# Substitutions in a minibinder against a transposase

The target was a transposase.

Target sequence: MSTFKRYDEEFKQSLVNLYQTGKTQSELCKDYGVSTSTLAKWIKQYSQFKLEDNSVLTAKQIQELQKHNAQLEEENLILKKASAIFMQNLK

Starting binder sequence: SKGEKEIIDVFERIEASDDAEEVEALSEEARRMFKERVKRFEEYSALAAEGSEEGLIEAGELLLQMIILAGALKIAREKRIQKILEEYRNQ

Folding the sequences together gives this model.
């Protein structure tokens, strides 16, 4: 057997979409050869990522979310470094 | 002190405001204040590393101010993210 169990993002999203339209996890596992634990993980991952089912975030909205995430990461890094420096100077 | 009053004022105004343009303007101000405190924190931390007790005290006060400003920025970011999500749902 030479079947590869490698899954791209389009396939994972397609299965989660089918689940959201009413297919059961049991049906999807049977029909597409995916383990129940794997499908449950994808449903959790993509359901948390997708809040609305009928539209796509615009490129502008994605860029704005990315900007805010980058700002948060920078602030966290700065605070981590500052806290470490301060603790070192207490000794 | 005067610096602490400014920070608390910006925090409270961000927390209280429902005006997205006002929150963005206050967020820009808080970000500028944060970067200014980082610079001063670095200066006083260098003095503290050389043994200055005053340097250590000042660095600690600036670190607390940076934490408060990061908290205000987190609230502002959460409000902006909620606005994006509302716009997404209404498309």
């Amino acid at each position: 057997m030479s079947t590869f169990k490698r899954y791209d993002e389009e396939f994972k999203q397609s299965l989660v979409n089918l689940y959201q339209t009413g297919k059961t996890q049991s049906e999807l596992c049977k029909d597409y050869g995916v383990s129940t634990s794997t499908l449950a993980k994808w449903i959790k991952q993509y359901s948390q990522f997708k809040l609305e089912d009928n539209s796509v975030l615009t490129a502008k909205q994605i860029q704005e979310l990315q900007k805010h995430n980058a700002q948060l990461e920078e602030e966290n890094l700065i605070l981590k470094k500052a806290s470490a420096i301060f603790m070192q100077n207490l000794k | 002190s005067k610096g602490e009053k400014e920070i608390i004022d910006v925090f409270e105004r961000i927390e209280a405001s429902d005006d997205a343009e006002e929150v963005e303007a206050l967020s820009e101000e808080a970000r500028r204040m944060f970067k200014e405190r980082v610079k001063r924190f670095e200066e006083y931390s260098a003095l503290a590393a050389e043994g200055s007790e005053e340097g250590l005290i000042e660095a600690g006060e600036l670190l607390l101010q940076m934490i408060i400003l990061a908290g205000a920025l987190k609230i502002a970011r959460e409000k902006r993210i909620q606005k994006i999500l509302e716009e997404y749902r209404n498309q």

All structures and binding effects described here were model predictions, and experiments might show otherwise.

## Step 1. L73R and R77H

On binder helix 3, L73 lay against target E75, while R77 formed a salt bridge with that glutamate and touched target H68 and L72. When L73R and R77H were applied, predicted binding went up, and the variant became the current lead.

R73 took over the salt bridge and hydrogen-bonded to target Q71, while H77 met target L65, H68 and L72. The pair probably divided polar and packing roles more effectively.

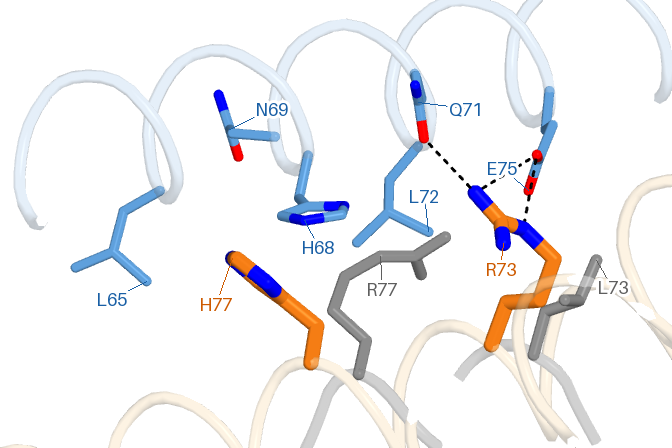
L73R and R77H are shown near target H68, Q71, L72 and E75, with old side chains gray, new ones orange and target residues blue. Only one of the repeated predictions is pictured each time, with dashes for its possible hydrogen bonds; the text goes by what most predictions agree on, which may be fewer bonds.

## Step 2. R73M and Y88F

R73M replaced the new arginine, and Y88F removed the hydroxyl from a helix 3 tyrosine that hydrogen-bonded to target V56 and Q61. The substitutions were predicted to reduce affinity sharply.

No reliable bound structure emerged, possibly because both sites lost polar groups together.

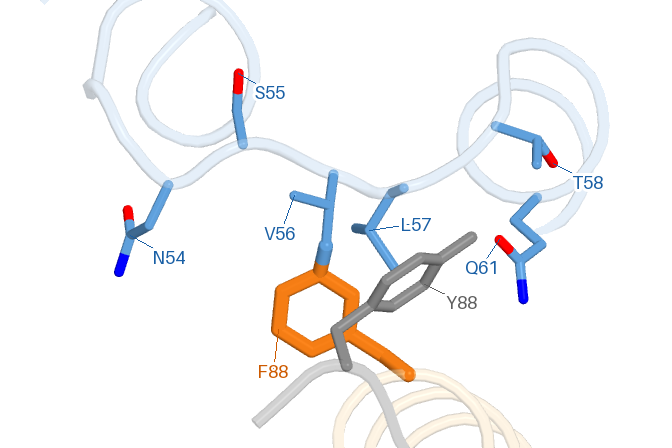
Y88F is shown beside target V56, L57 and Q61.

## Step 3. I81Y and R89L

In binder helix 3, I81 grazed target L65 and R89 paired with target D53. Adding I81Y and R89L was expected to make binding weaker.

Y81 rested on target L65, but L89 found no lasting partner, suggesting that extra packing did not repay the lost salt bridge.

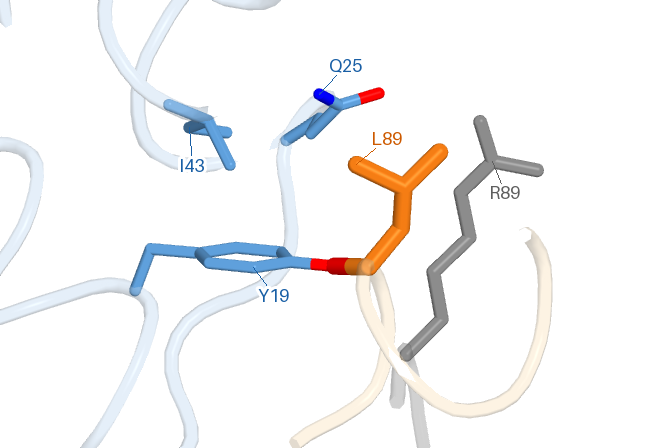
R89L is shown with target Y19, Q25 and I43, the old binder superimposed on the new pose.

## Step 4. R31Y and F41L

On binder helix 2, R31 touched target Q71 and F41 covered target A82. Under the R31Y/F41L variant, the modelled interaction was strongly disfavoured.

The binder could not be placed with confidence, so the lost charge and the lost phenyl ring both remained possible causes.

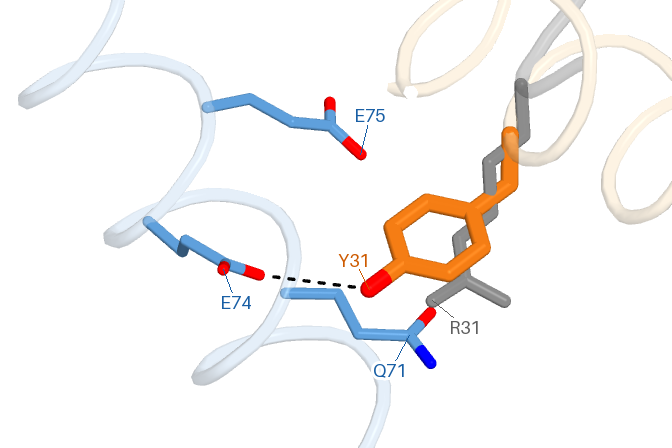
R31Y is shown near target Q71, E74 and E75.

## Step 5. A49P and H77Y

Binder A49, in helix 2, brushed target N89, while H77 contacted target L65, H68 and L72. With A49P and H77Y applied, computed binding went down.

Y77 kept those partners and added target N69, but binder S45 lost its backbone hydrogen bond with target N89. Proline may have distorted the helix a turn away from that bond.

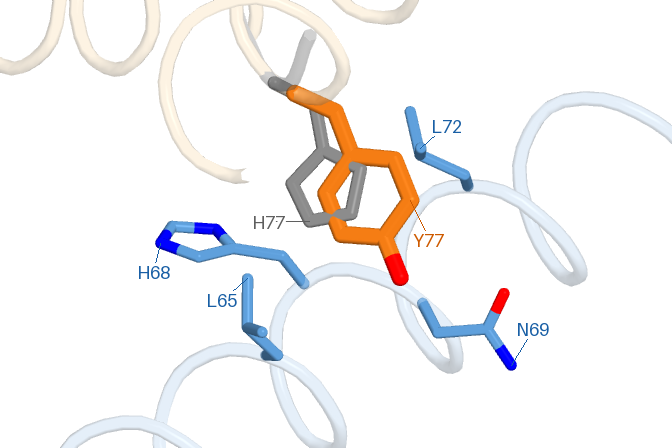
H77Y is shown among target L65, H68, N69 and L72.

## Step 6. R73Q and Y88K

Binder R73 engaged target Q71 and E75, and Y88 contacted target V56, L57 and Q61. Together, R73Q and Y88K were roughly neutral for predicted affinity, and the current lead was retained.

Q73 hydrogen-bonded to target E75, and K88 touched only target V56. Either both changes were tolerated or their effects cancelled.

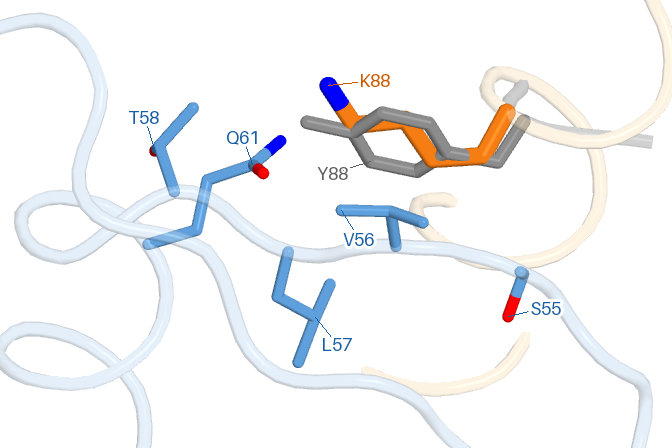
Y88K is shown beside target V56, L57 and Q61.

## Step 7. R31Q and R73L

Both binder arginines contacted target Q71, and R73 also paired with target E75. Adding R31Q and R73L made predicted binding much weaker.

No dependable pose was obtained. The starting design had docked with L73 while R77 supplied the salt bridge, so the likely problem was too little positive charge facing this acidic patch.

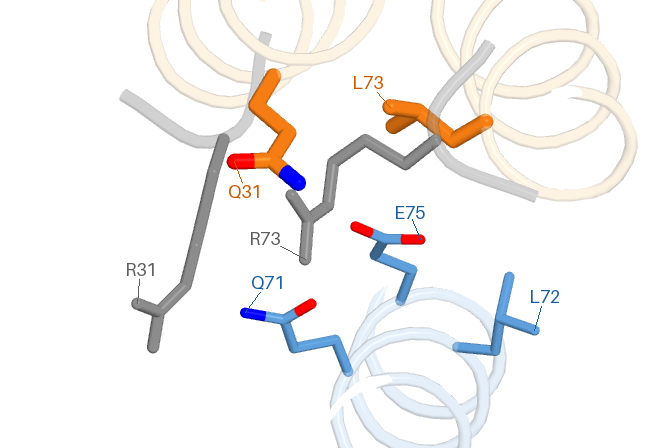
R31Q and R73L are shown with target Q71, L72 and E75.

## Step 8. S45A and K74N

Binder S45 made a backbone hydrogen bond with target N89, and K74, on helix 3, hydrogen-bonded to target N76. Under S45A and K74N, the interaction was predicted to be heavily disfavoured.

The complex was too uncertain to interpret. Shortening the lysine may have broken its bond, although alanine need not disrupt a backbone contact.

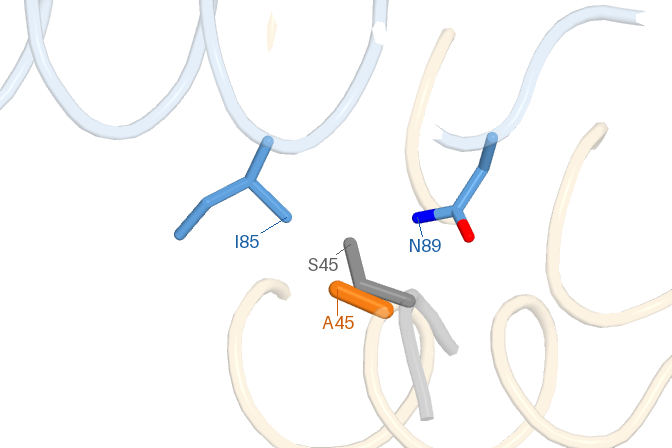
S45A is shown near target I85 and N89.

## Step 9. A59S and Y88K

Binder A59, in helix 3, lightly touched target F86, while Y88 lay against target V56, L57 and Q61. When A59S and Y88K were applied, predicted binding rose greatly, and both entered the current lead.

S59 still only grazed target F86. K88 kept all three partners, hydrogen-bonding to target Q61, and binder F41 regained target I85. These modest changes did not explain so large a gain. R73Q may have masked a benefit of lysine in step 6, or serine may have contributed here.

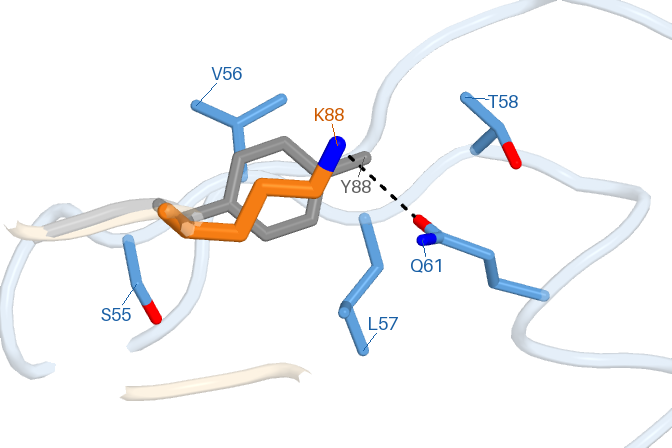
Y88K is shown with target S55 through T58 and Q61.

## Step 10. I67Y and K74N

On helix 3 of the current lead, I67 touched target L79 and K74 touched target L72. The I67Y and K74N substitutions reduced computed affinity.

Both contacts survived, and Y67 added a hydrogen bond to target S83. However, binder H77 lost target H68 and binder R80 lost target L65, so the larger ring may have shifted the helix.

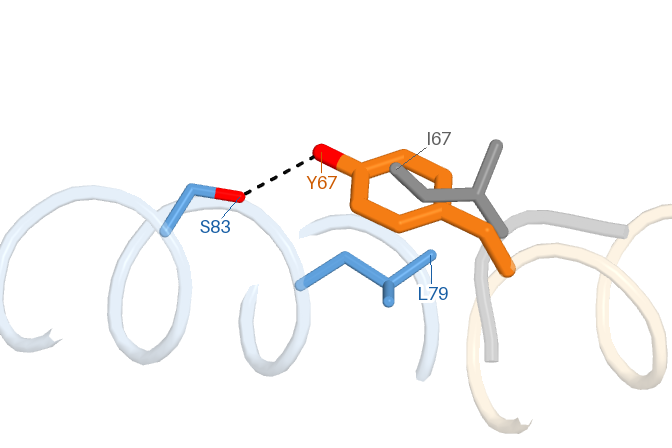
I67Y is shown beside target L79 and S83.

## Step 11. K35F and I84Y

Binder K35, on helix 2, had no stable partner, while I84, on helix 3, touched target L65. Adding K35F and I84Y was expected to make binding tighter, and both were carried forward.

F35 reached target I78, Y84 spanned target Q61 and L65, and binder R31 gained a salt bridge with target E74. The rings plausibly buried more surface, though neither was tested alone.

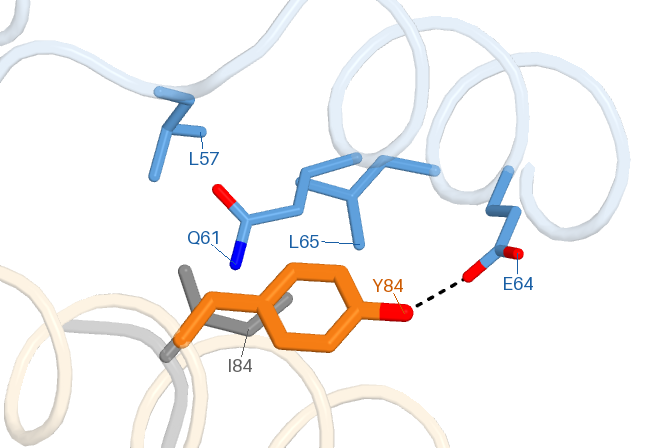
I84Y is shown among target L57, Q61, E64 and L65.

## Step 12. F34K and S45Q

On binder helix 2, F34 nestled against target E75, I78 and L79, and S45 bonded to target N89. Under the F34K/S45Q variant, the computed interaction was severely disfavoured.

No trustworthy arrangement was found. Placing a charge against two aliphatic side chains was probably costly, although glutamine may have added to the loss.

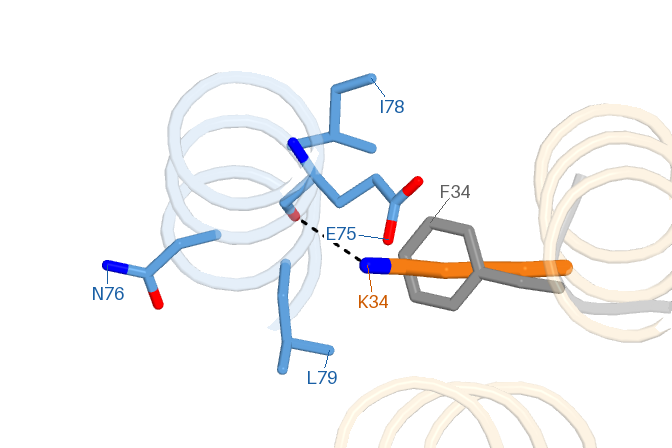
F34K is shown with target E75, I78 and L79.

## Step 13. R31T and R80Q

Binder R31 now formed salt bridges with target E74 and E75, while R80, on helix 3, lay along target L65 and H68. With R31T and R80Q applied, predicted binding fell steeply.

T31 merely skimmed target E75, and Q80 scarcely reached target H68. The shorter, neutral residues apparently sacrificed both charge pairing and packing.

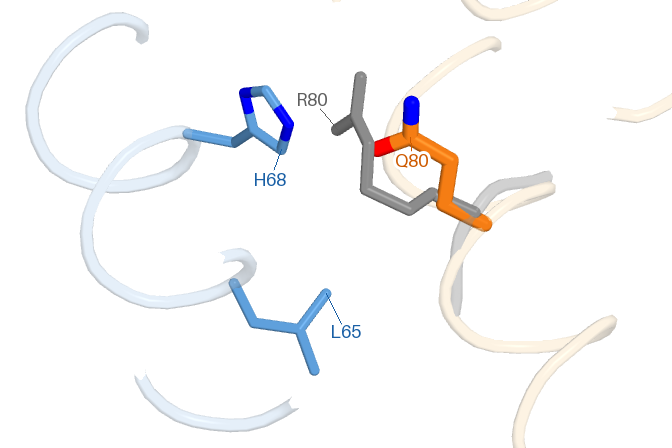
R80Q is shown beside target L65 and H68.

## Step 14. L56R and L85P

At opposite ends of binder helix 3, L56 contacted target F86, N89 and L90, and L85 contacted target L51. The L56R and L85P substitutions lowered modelled affinity.

R56 retained only target L90, P85 had no persistent contact, and binder K88 lost its packing against target V56 and L57. Arginine probably suited the nonpolar patch poorly, and proline may have disturbed the helix end.

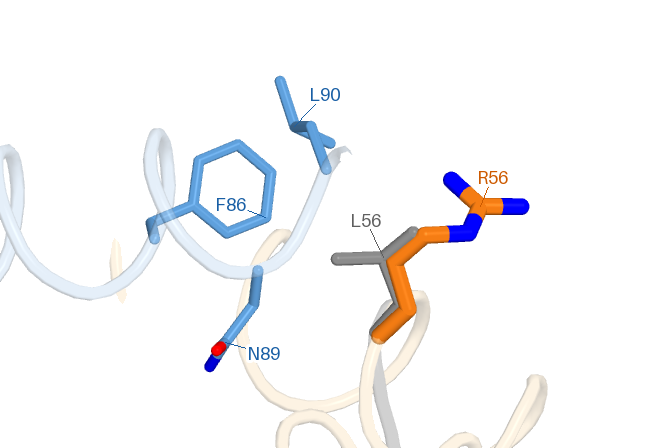
L56R is shown near target F86, N89 and L90.

## Step 15. S45K and Y84R

Binder S45 held its bond with target N89, and Y84 covered target Q61 and L65. Adding S45K and Y84R was predicted to make binding weaker.

K45 touched target I85 instead, and binder L56 lost target F86 and L90. R84 kept target Q61 but traded target L65 for a salt bridge with target E64, which seemingly could not offset the losses.

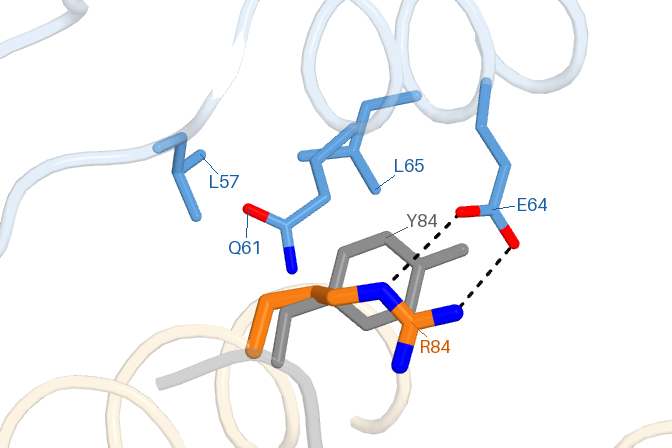
Y84R is shown among target L57, Q61, E64 and L65.

## Step 16. K74V and R80S

Binder K74 touched target L72 and hydrogen-bonded to target N76, while R80 contacted target L65 and H68. Under K74V and R80S, the predicted interaction was disfavoured.

V74 kept the packing but not the bond, and S80 made only marginal contact with target L65. Both replacements were probably too short, and valine's side chain could not hydrogen-bond.

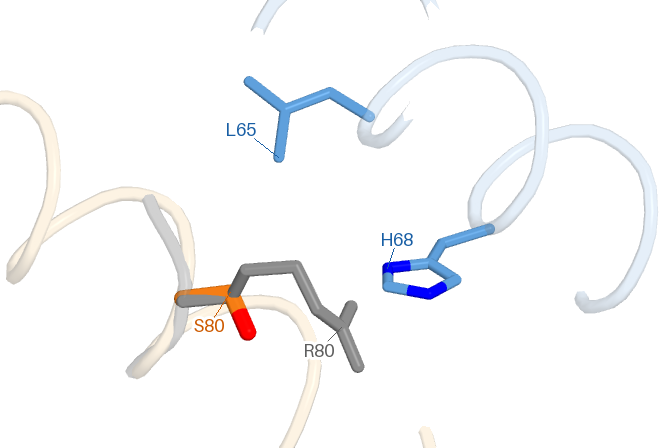
R80S is shown beside target L65 and H68.

## What the predictions favoured

The best design came from step 11 and carried K35F, A59S, L73R, R77H, I84Y and Y88K. Its predicted binding was far better than that of the starting design.

Final binder sequence: SKGEKEIIDVFERIEASDDAEEVEALSEEARRMFFERVKRFEEYSALAAEGSEEGLIESGELLLQMIILAGARKIAHEKRIQKYLEEKRNQ

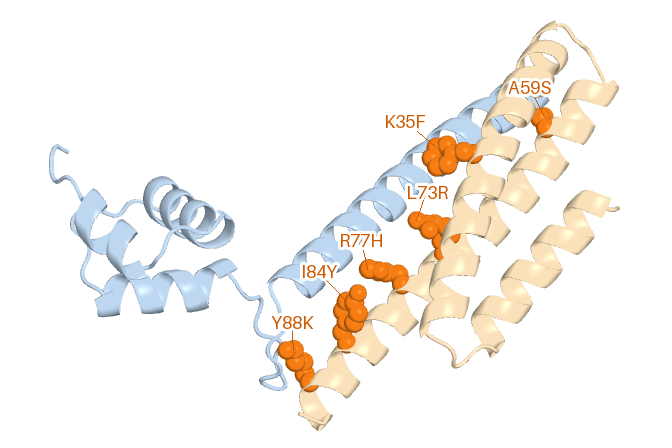
The final complex is shown with the target pale blue, the binder pale orange and side chains that differ from the start as orange spheres.

The predictions favoured a hydrophobic face along the target helix from I78 to L90, supplied by binder F34, F35, V38, F41, L56, L63, M66 and I67. Beside it, they favoured arginines at binder positions 31 and 73 facing the acidic patch of target E74 and E75, although glutamine at 73 was tolerated alongside Y88K. Binder S45 and K74 added hydrogen bonds with target N89 and N76, respectively. Rings or long side chains at binder H77, R80 and Y84 covered the target from Q61 to L72, and binder K88 met the target loop at V56 and L57.

Predicted binding suffered in variants that put charges at binder positions 34 or 56, removed the arginine at 31, replaced the serine at 45, shortened 74 or 80, or introduced helical prolines. Extra contacts from tyrosine at 67, 77 or 81 did not ensure a gain. Because every step paired two substitutions, these preferences for individual positions remained inferences.